# Design review: a minibinder for a Candidatus Kaiserbacteria transcriptional regulator

The target is a two-component transcriptional regulator from Candidatus Kaiserbacteria.

Target sequence: MNEEKKHILIVEDEPEIRAIYAHKLTDSGFSVLTAPSGKEGLAAALQHQPDLVLLDILMADLSGIEVLKQLRAHDEWGAHVPVILLTNVNPIEAMGEVIGKDVVDAMPTYYLVKASNDPSEVVAKISEVLAEPIT

Starting binder: SEEEEEENRKLRELLEKIEEVIEELEERAKKGKKKSKKKIRQAAEFLENFMKQIEKFYPNLSPEVREEIEKLIERLERILEEQ

The predicted pose of the binder on its target:
């Protein structure tokens, strides 16, 4: 792994969207790993322990909400790693999925709607999140 | 419009659920357990950011719903100041 670059995992099943964010984040100086499905994303997150996970909700095999829950429950790293939900699911429906039993223990770091945030805004939020110390 | 009214109704239902979570965060913060502080902060920060995204995504919210959102944000900010 590149010791000086922050590592971002992108979990997104739409290849065009995945490529857009991978290119944008690479151009911004991040080391990027991608996963095309929920199960592959979870496995990659646990194996590589990236500095941040950019996570879509709607995936056919394992939803991003389930990926988040399993990640938060897995170990101390998973419990605290920054996770940004980035999805086209409208905010009301998306939050209904996040707000459930034991929600306090499985919160993402941030939520962004793809339609409301261009890729540069998303990258800026990632940089912001990674610049802040976890206390 | 009817579409805006339905969105406002659904959002009110969501805000009720969010308020329940905020009440739980307030209760945990009162208990003052050190192990809970990090989780409380993480949850409060997320909810505050989400509520601000709601205002951005739905610029035509009714004044009643907007006022409720602002009140919930104030409660979250108070939790964050105390943690």
């Amino acid at each position: 792994m590149n010791e000086e670059k922050k590592h971002i995992l992108i979990v997104e099943d739409e290849p065009e969207i995945r490529a857009i964010y991978a290119h944008k984040l690479t151009d911004s100086g991040f080391s990027v790993l991608t996963a095309p499905s929920g199960k592959e994303g979870l496995a990659a997150a646990l194996q590589h322990q990236p500095d941040l996970v950019l996570l879509d909700i709607l995936m056919a095999d394992l939803s991003g909400i389930e990926v988040l829950k399993q990640l938060r429950a897995h170990d101390e790293w998973g419990a605290h790693v920054p996770v940004i939900l980035l999805t086209n699911v409208n905010p009301i429906e998306a939050m209904g999925e996040v707000i459930g039993k034991d929600v306090v223990d499985a919160m993402p770091t941030y939520y962004l709607v793809k339609a409301s945030n261009d890729p540069s805004e998303v990258v800026a939020k990632i940089s912001e999140v990674l610049a802040e110390p976890i206390t | 419009s009817e579409e805006e009214e339905e969105e406002n109704r659904k959002l009110r239902e969501l805000l009720e659920k969010i308020e329940e979570v905020i009440e739980e965060l307030e209760e945990r913060a009162k208990k003052g357990k050190k192990k809970s502080k990090k989780k409380i902060r993480q949850a409060a920060e997320f909810l505050e950011n989400f509520m601000k995204q709601i205002e951005k995504f739905y610029p035509n919210l009714s004044p009643e719903v907007r006022e409720e959102i602002e009140k919930l944000i104030e409660r979250l900010e108070r939790i964050l100041e105390e943690q």

All structures and effects on binding described here are computed predictions, and none has been measured.

## The contact faces of helices 1 and 2

The first mutant carries F46D and Q53H, both in binder helix 2, and it underperforms the starting design by a wide margin in silico. Binder Phe46 normally sits among target Met95, Met107, Pro108, Tyr110 and Tyr111, while Gln53 only grazes the target. The mutant cannot be placed reliably, so its contacts are unknown. Putting a charged aspartate into a largely nonpolar site is the likely problem, although a cost from Q53H cannot be excluded. The starting design remains the template, meaning the best design so far and the one that receives new mutations.

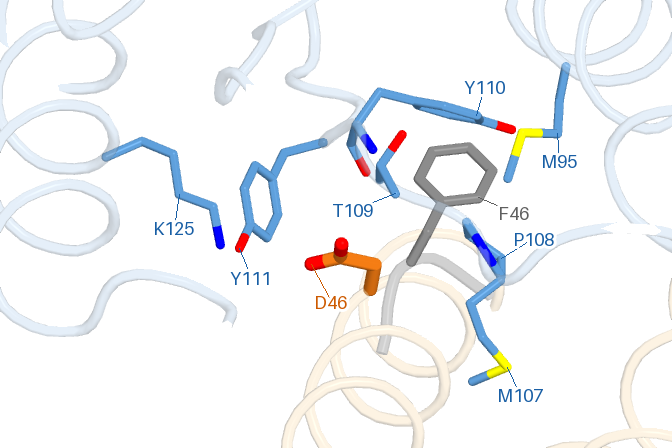
F46D, with the old side chain in gray, the new one in orange, and target residues including Met95, Met107, Pro108, Tyr110 and Tyr111 in blue. Each close-up shows one of several predicted models, with close polar atoms joined by dashes; the text follows the consensus of the predictions, so the two can differ.

K10D, in helix 1, leaves predicted affinity about the same. Lysine and aspartate alike only brush target Ile92, which may be why reversing the charge matters so little. Elsewhere, binder Asn49 gains a hydrogen bond to the backbone of target Tyr111, with no net benefit. The template keeps Lys10.

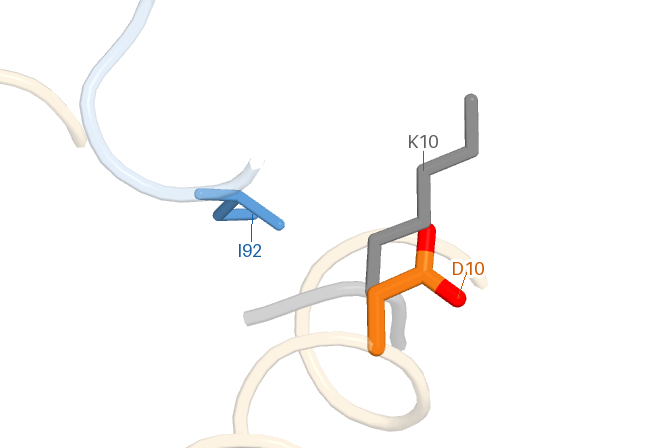
K10D beside target Ile92.

A43M, in helix 2, is predicted to destabilize the complex. The binder's alanine lies just within reach of target Val104 and Met107, and with methionine there is no dependable binding arrangement. Those nonpolar neighbors should suit methionine chemically, so a lack of room is the more plausible explanation. A light contact does not always mark a cavity waiting to be filled, and Ala43 stays.

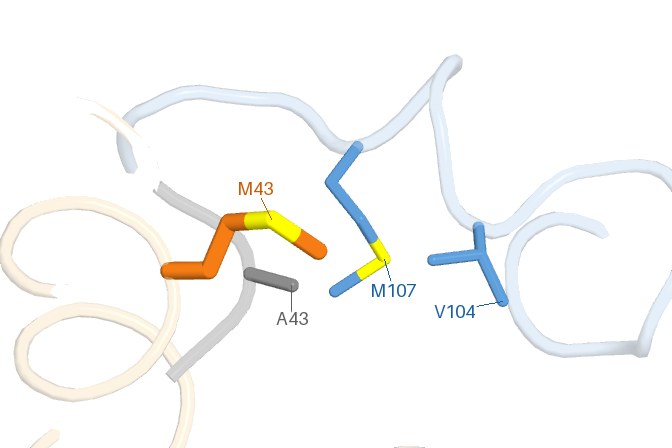
A43M next to target Val104 and Met107.

One turn along helix 2, L47V is predicted to be harmless, though no improvement. Leucine rests against target Met107, whereas the shorter valine makes no consistent contact. Helix 1 also trades contacts: binder Lys17 gains a hydrogen bond to the backbone of target Gly96 and binder Val21 meets target Gly100 and Met107, while binder Leu14 and Leu25 lose target Met95 and Val104, respectively. These changes may roughly cancel. The template retains Leu47.

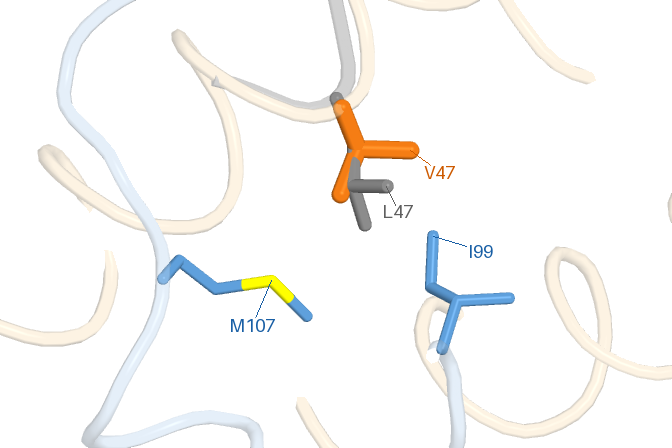
L47V with target Ile99 and Met107.

With Q53M in helix 2, predicted affinity is higher. The glutamine only skims target Tyr110, Tyr111, Leu112 and Asn117, but methionine settles against target Pro91 and Tyr111. A flexible, nonpolar side chain probably covers these two rings better than an amide, which needs hydrogen-bond partners when it leaves water. Two other new contacts may contribute: a salt bridge from binder Lys10 to target Glu93 and a hydrogen bond from binder Asn49 to target Tyr110. This mutant becomes the template.

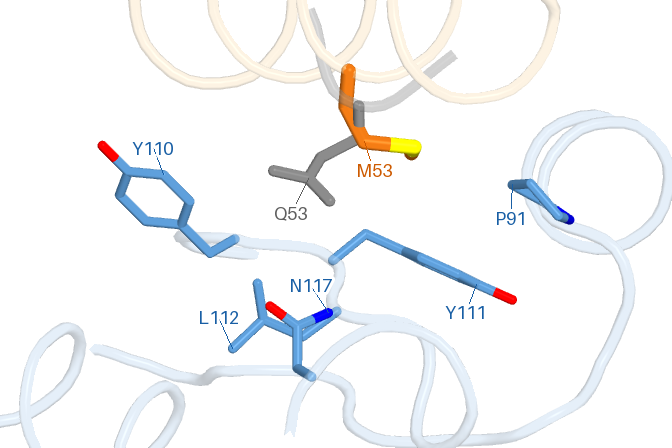
Q53M among target Pro91, Tyr110, Tyr111, Leu112 and Asn117.

## The surfaces around target Met107 and Pro91

Q42H and L47V, together in helix 2, underperform the new template in silico. Binder Gln42 has only glancing contact with target Arg72, Ala79 and His80, and the histidine makes a hydrogen bond to the backbone of target Pro108. Valine this time preserves the contact with target Met107. However, binder Glu24 loses target Val104 and binder Lys38 loses target His80. Suspicion falls on Q42H because L47V alone is tolerated, but that comparison uses a different template. Neither mutation is kept.

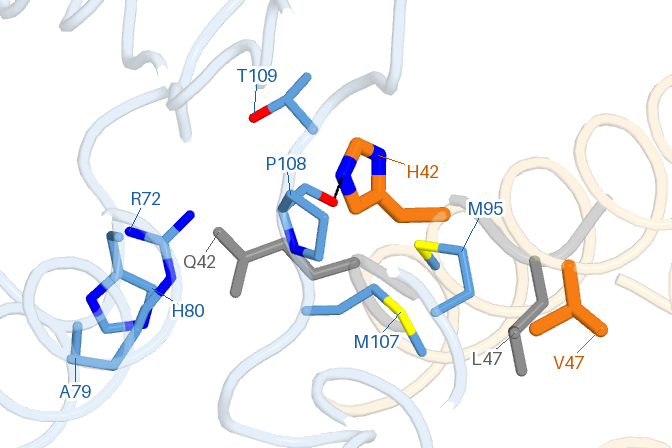
Q42H and L47V with target residues including Arg72, His80, Met107 and Pro108.

Pairing E24L in helix 1 with F46W in helix 2 is predicted to be very harmful. In the template, binder Glu24 leans on target Val104, and binder Phe46 contacts target Met95 and the whole stretch from Met107 to Tyr111. No trustworthy complex emerges for the mutant. Tryptophan is still aromatic, but its double ring may be too large for the site. The effect of E24L cannot be separated out, and both mutations are dropped.

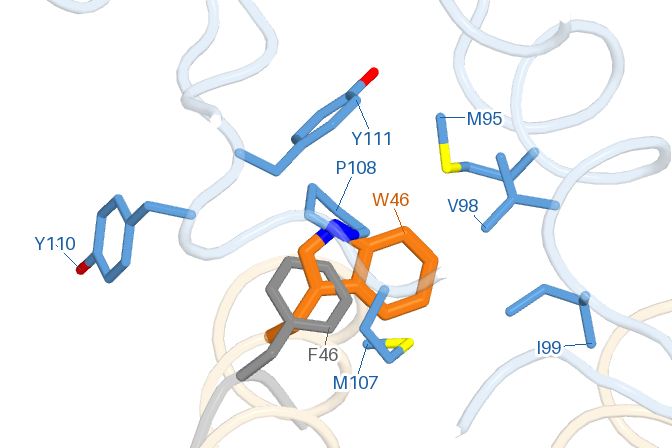
F46W among target residues including Met95, Val98, Ile99, Met107 and Tyr111.

F46L on its own lowers predicted affinity. Leucine still reaches target Met95, Met107, Pro108 and Tyr110, but not Thr109 or Tyr111. Losses spread along helix 2: binder Asn49 gives up its hydrogen bond to target Tyr110, and binder Ile54 and Phe57 part from target Pro91 and Val113, respectively. Nonpolar character alone appears insufficient here, and the broad, flat phenyl ring may help seat the whole helix. The template keeps Phe46.

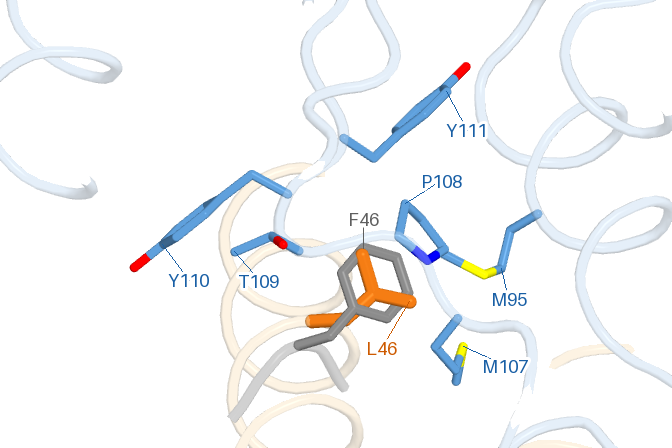
F46L with target Met95 and the stretch from Met107 to Tyr111.

L47I in helix 2, combined with Y58I in the following loop, performs about as well as the template in silico. Binder Ile47 maintains the contact with target Met107. Binder Ile58 still lies against target Ile92, but it lacks the hydroxyl group of tyrosine and the hydrogen bond to target Asn90 disappears. Binder Glu24 also loses target Val104. Both positions seem to accept another nonpolar side chain, at least in combination, but neither mutation is carried forward.

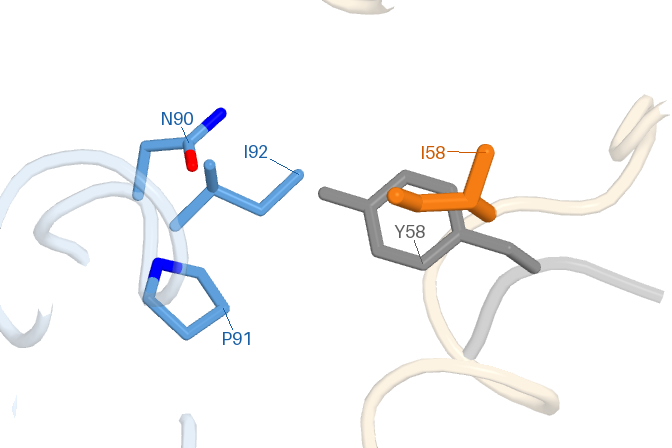
Y58I near target Asn90, Pro91 and Ile92.

F50D, in helix 2, is predicted to destabilize the complex severely. The binder's phenylalanine covers target Pro91 and Met95, and the aspartate mutant has no well-defined position on the target. Neither of those target side chains can compensate a carboxylate for the water it would shed, so the mutation probably adds a penalty as well as removing a nonpolar contact. Phe50 is retained.

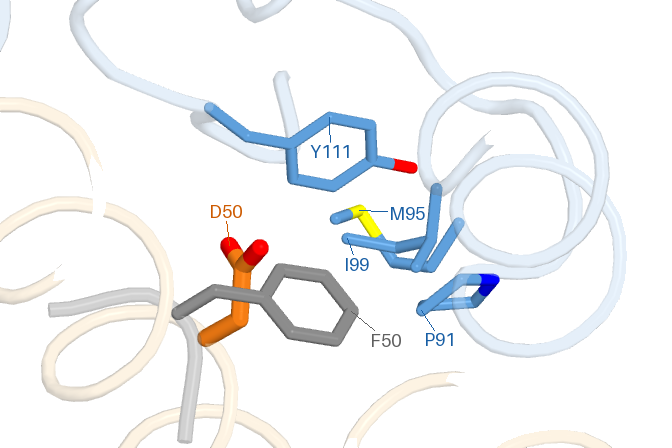
F50D facing target Pro91, Met95, Ile99 and Tyr111.

Near the start of helix 1, E7R is predicted to be neutral. The glutamate's hydrogen bond to target Asn90 gives way to a contact between the arginine and target Ile92, and binder Lys17 picks up target Ile99. As at binder position 10, the sign of the charge seems unimportant. The template is unchanged.

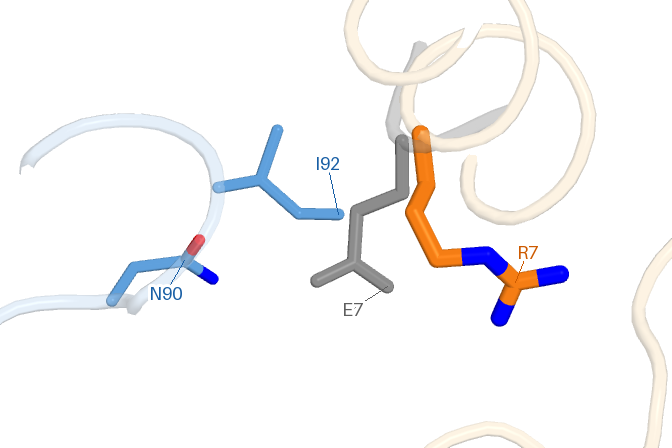
E7R beside target Asn90 and Ile92.

The helix 2 pair K39F and A43L has far lower predicted affinity than the template. Binder Lys39 lies along target His80 and Asp105, a polar setting that should suit lysine better than phenylalanine, while binder Ala43 makes only faint contact with target Val104 and Met107. The mutant's placement is too uncertain to assign contacts. Crowding at position 43 would agree with the A43M result, although K39F may share the blame. Both are discarded.

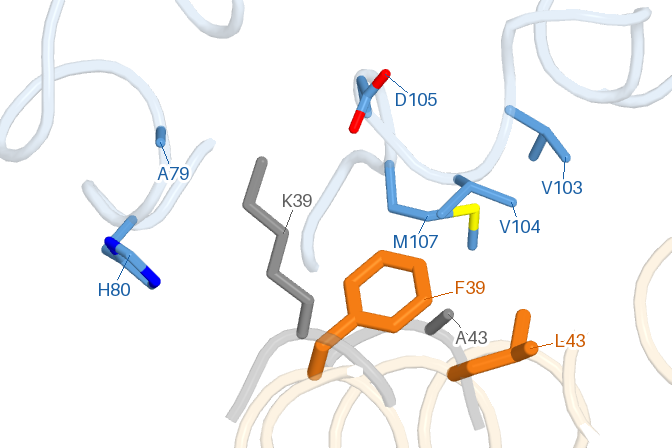
K39F and A43L with target residues including His80, Val104, Asp105 and Met107.

F46V with N49S, also in helix 2, is predicted to be harmful. Valine holds on to target Met107 and Pro108 but loses Met95, Thr109, Tyr110 and Tyr111. Serine makes no lasting contact, where asparagine both touches target Tyr110 and hydrogen-bonds to it. Elsewhere, binder Phe57 loses target Val113 and binder Lys17 gains target Ile99. An underfilled site at position 46 would match F46L, but the cost of N49S is not isolated. The template takes neither mutation.

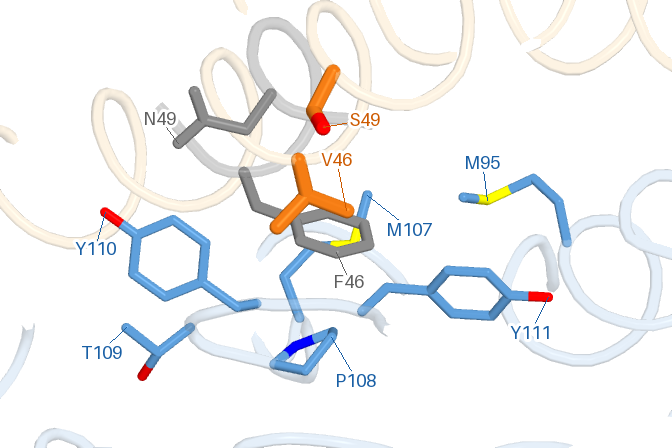
F46V and N49S with target Met95 and Met107 through Tyr111.

## The edges at target His80 and Ser116

K38R and Q42E, a turn apart in helix 2, are together predicted to stabilize the complex. Binder Arg38 keeps the lysine's contact with target His80 and adds a hydrogen bond to it. Binder Glu42 replaces the glutamine's marginal contacts by resting against the same histidine and hydrogen-bonding to it too. Histidine can both donate and accept hydrogen bonds, which may make it a good partner for this pair. The gain belongs to the mutations jointly, and comes even though binder Phe57 loses target Pro91. Both join Q53M in the template.

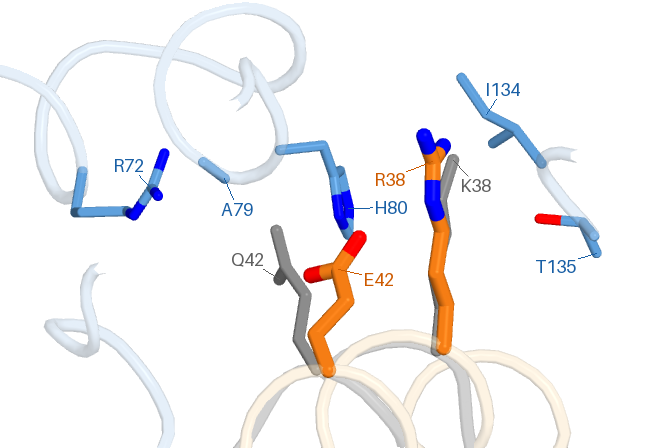
K38R and Q42E with target Arg72, Ala79, His80, Ile134 and Thr135.

A mutant with E26R in helix 1 and F57E in helix 2 outperforms that template in silico. Binder Phe57 lies against target Val113 and Ser116, and glutamate exchanges those contacts for a hydrogen bond to the serine. A carboxylate is a good acceptor for a hydroxyl group, so this edge may prefer a polar partner. Binder position 26 has no persistent target contact before or after, though it could act through overall charge or the binder's own fold. Credit cannot be divided, and both mutations are carried forward.

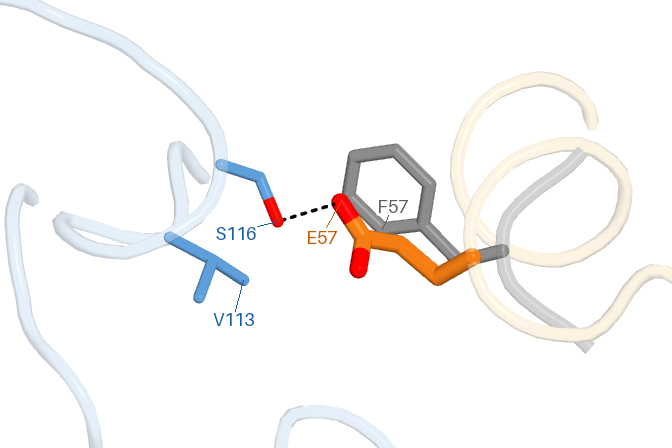
F57E beside target Val113 and Ser116.

## Helix 1 and the loop after helix 2

V21M in helix 1, together with the reversion E42Q in helix 2, gives lower predicted affinity. Binder Val21 contacts target Val103, while methionine reaches target Ile99, Val104 and Met107 instead. Binder Leu14 gains target Ile99, but binder Leu47 loses target Met107, perhaps displaced by the longer side chain. Binder Gln42 stays against target His80, with its hydrogen bond now going to the backbone. Either change could account for the decline, so the template keeps Val21 and Glu42.

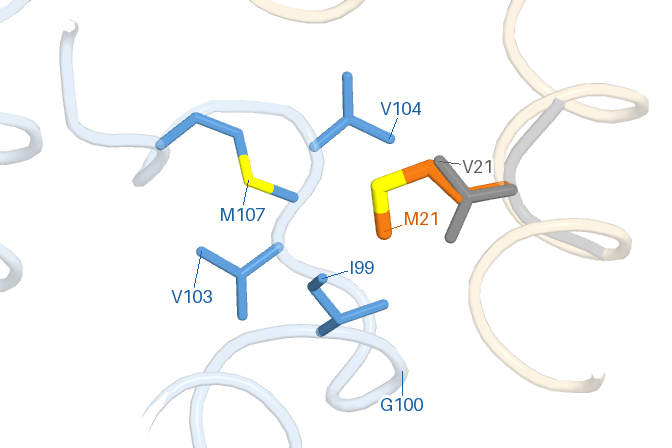
V21M among target Ile99, Gly100, Val103, Val104 and Met107.

In the loop, Y58F makes essentially no difference to predicted affinity. The tyrosine in this template contacts only target Ile92. Phenylalanine keeps that contact and adds target Pro91, and binder Leu14 gains target Ile99. The hydroxyl appears dispensable, consistent with the mutant containing Y58I, but removing it brings no advantage and Tyr58 stays.

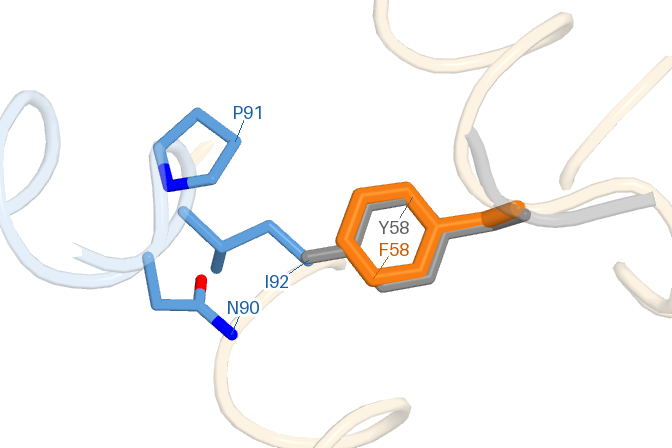
Y58F near target Asn90, Pro91 and Ile92.

L14I and L25K, both in helix 1, are predicted to destabilize the complex. Binder Ile14 retains the leucine's contacts with target Ile92 and Met95 and adds Gly96. Binder Lys25 still touches target Val104 and forms a salt bridge with target Asp105, while binder Arg28 loses target Val104. These contacts do not readily explain the result. The weaker helix preference of isoleucine or repulsion between binder Lys25 and Arg28 might contribute. Neither mutation is adopted.

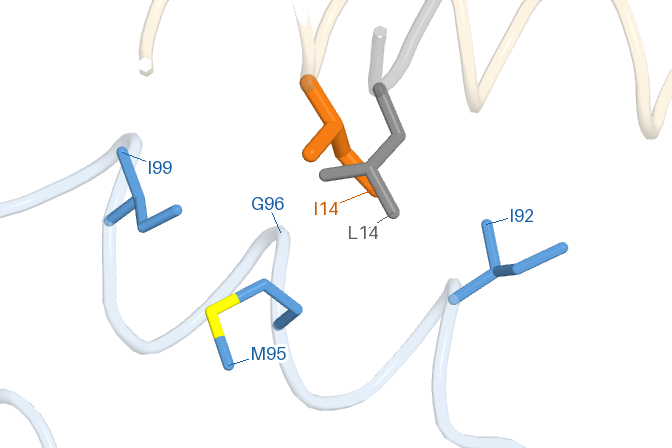
L14I with target Ile92, Met95, Gly96 and Ile99.

## The whole interface

The best design carries E26R, K38R, Q42E, Q53M and F57E. Its interface is modelled with confidence, and it outperforms the starting design by a large margin in silico.

Final binder: SEEEEEENRKLRELLEKIEEVIEELRERAKKGKKKSKRKIREAAEFLENFMKMIEKEYPNLSPEVREEIEKLIERLERILEEQ

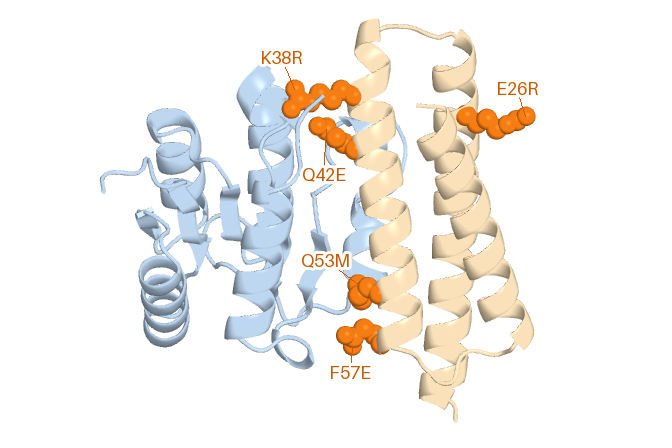
The final complex, with the target in pale blue, the binder in pale orange and the side chains that differ from the start as orange spheres.

The predictions favor a nonpolar center on binder helix 2, with Phe46 and Phe50 covering the target surface formed by Pro91, Met95 and Met107 through Tyr111. Every mutant that replaces either phenylalanine underperforms in silico. Beside them, methionine at binder position 53 is the only improvement traced to a single mutation. Position 43 appears to need a small side chain such as alanine, while position 47 can accept leucine, isoleucine or, in the starting design, valine.

At the edges, the predictions favor hydrogen-bonding partners: binder Arg38 and Glu42 as a pair at target His80, and binder Glu57 at target Ser116, tested only alongside Arg26. Helix 1 supplies a nonpolar stripe of Leu11, Leu14, Ile18, Val21 and Leu25, running from target Ile92 to Val104. Binder positions 7 and 10 tolerate either charge, and position 58 tolerates aromatic or branched nonpolar side chains.

The computed results argue against aspartate at binder positions 46 and 50, a smaller or larger replacement for Phe46, and added bulk at position 43. They also caution against trusting a new hydrogen bond or salt bridge on sight, since a mutant can gain one and still have lower predicted affinity.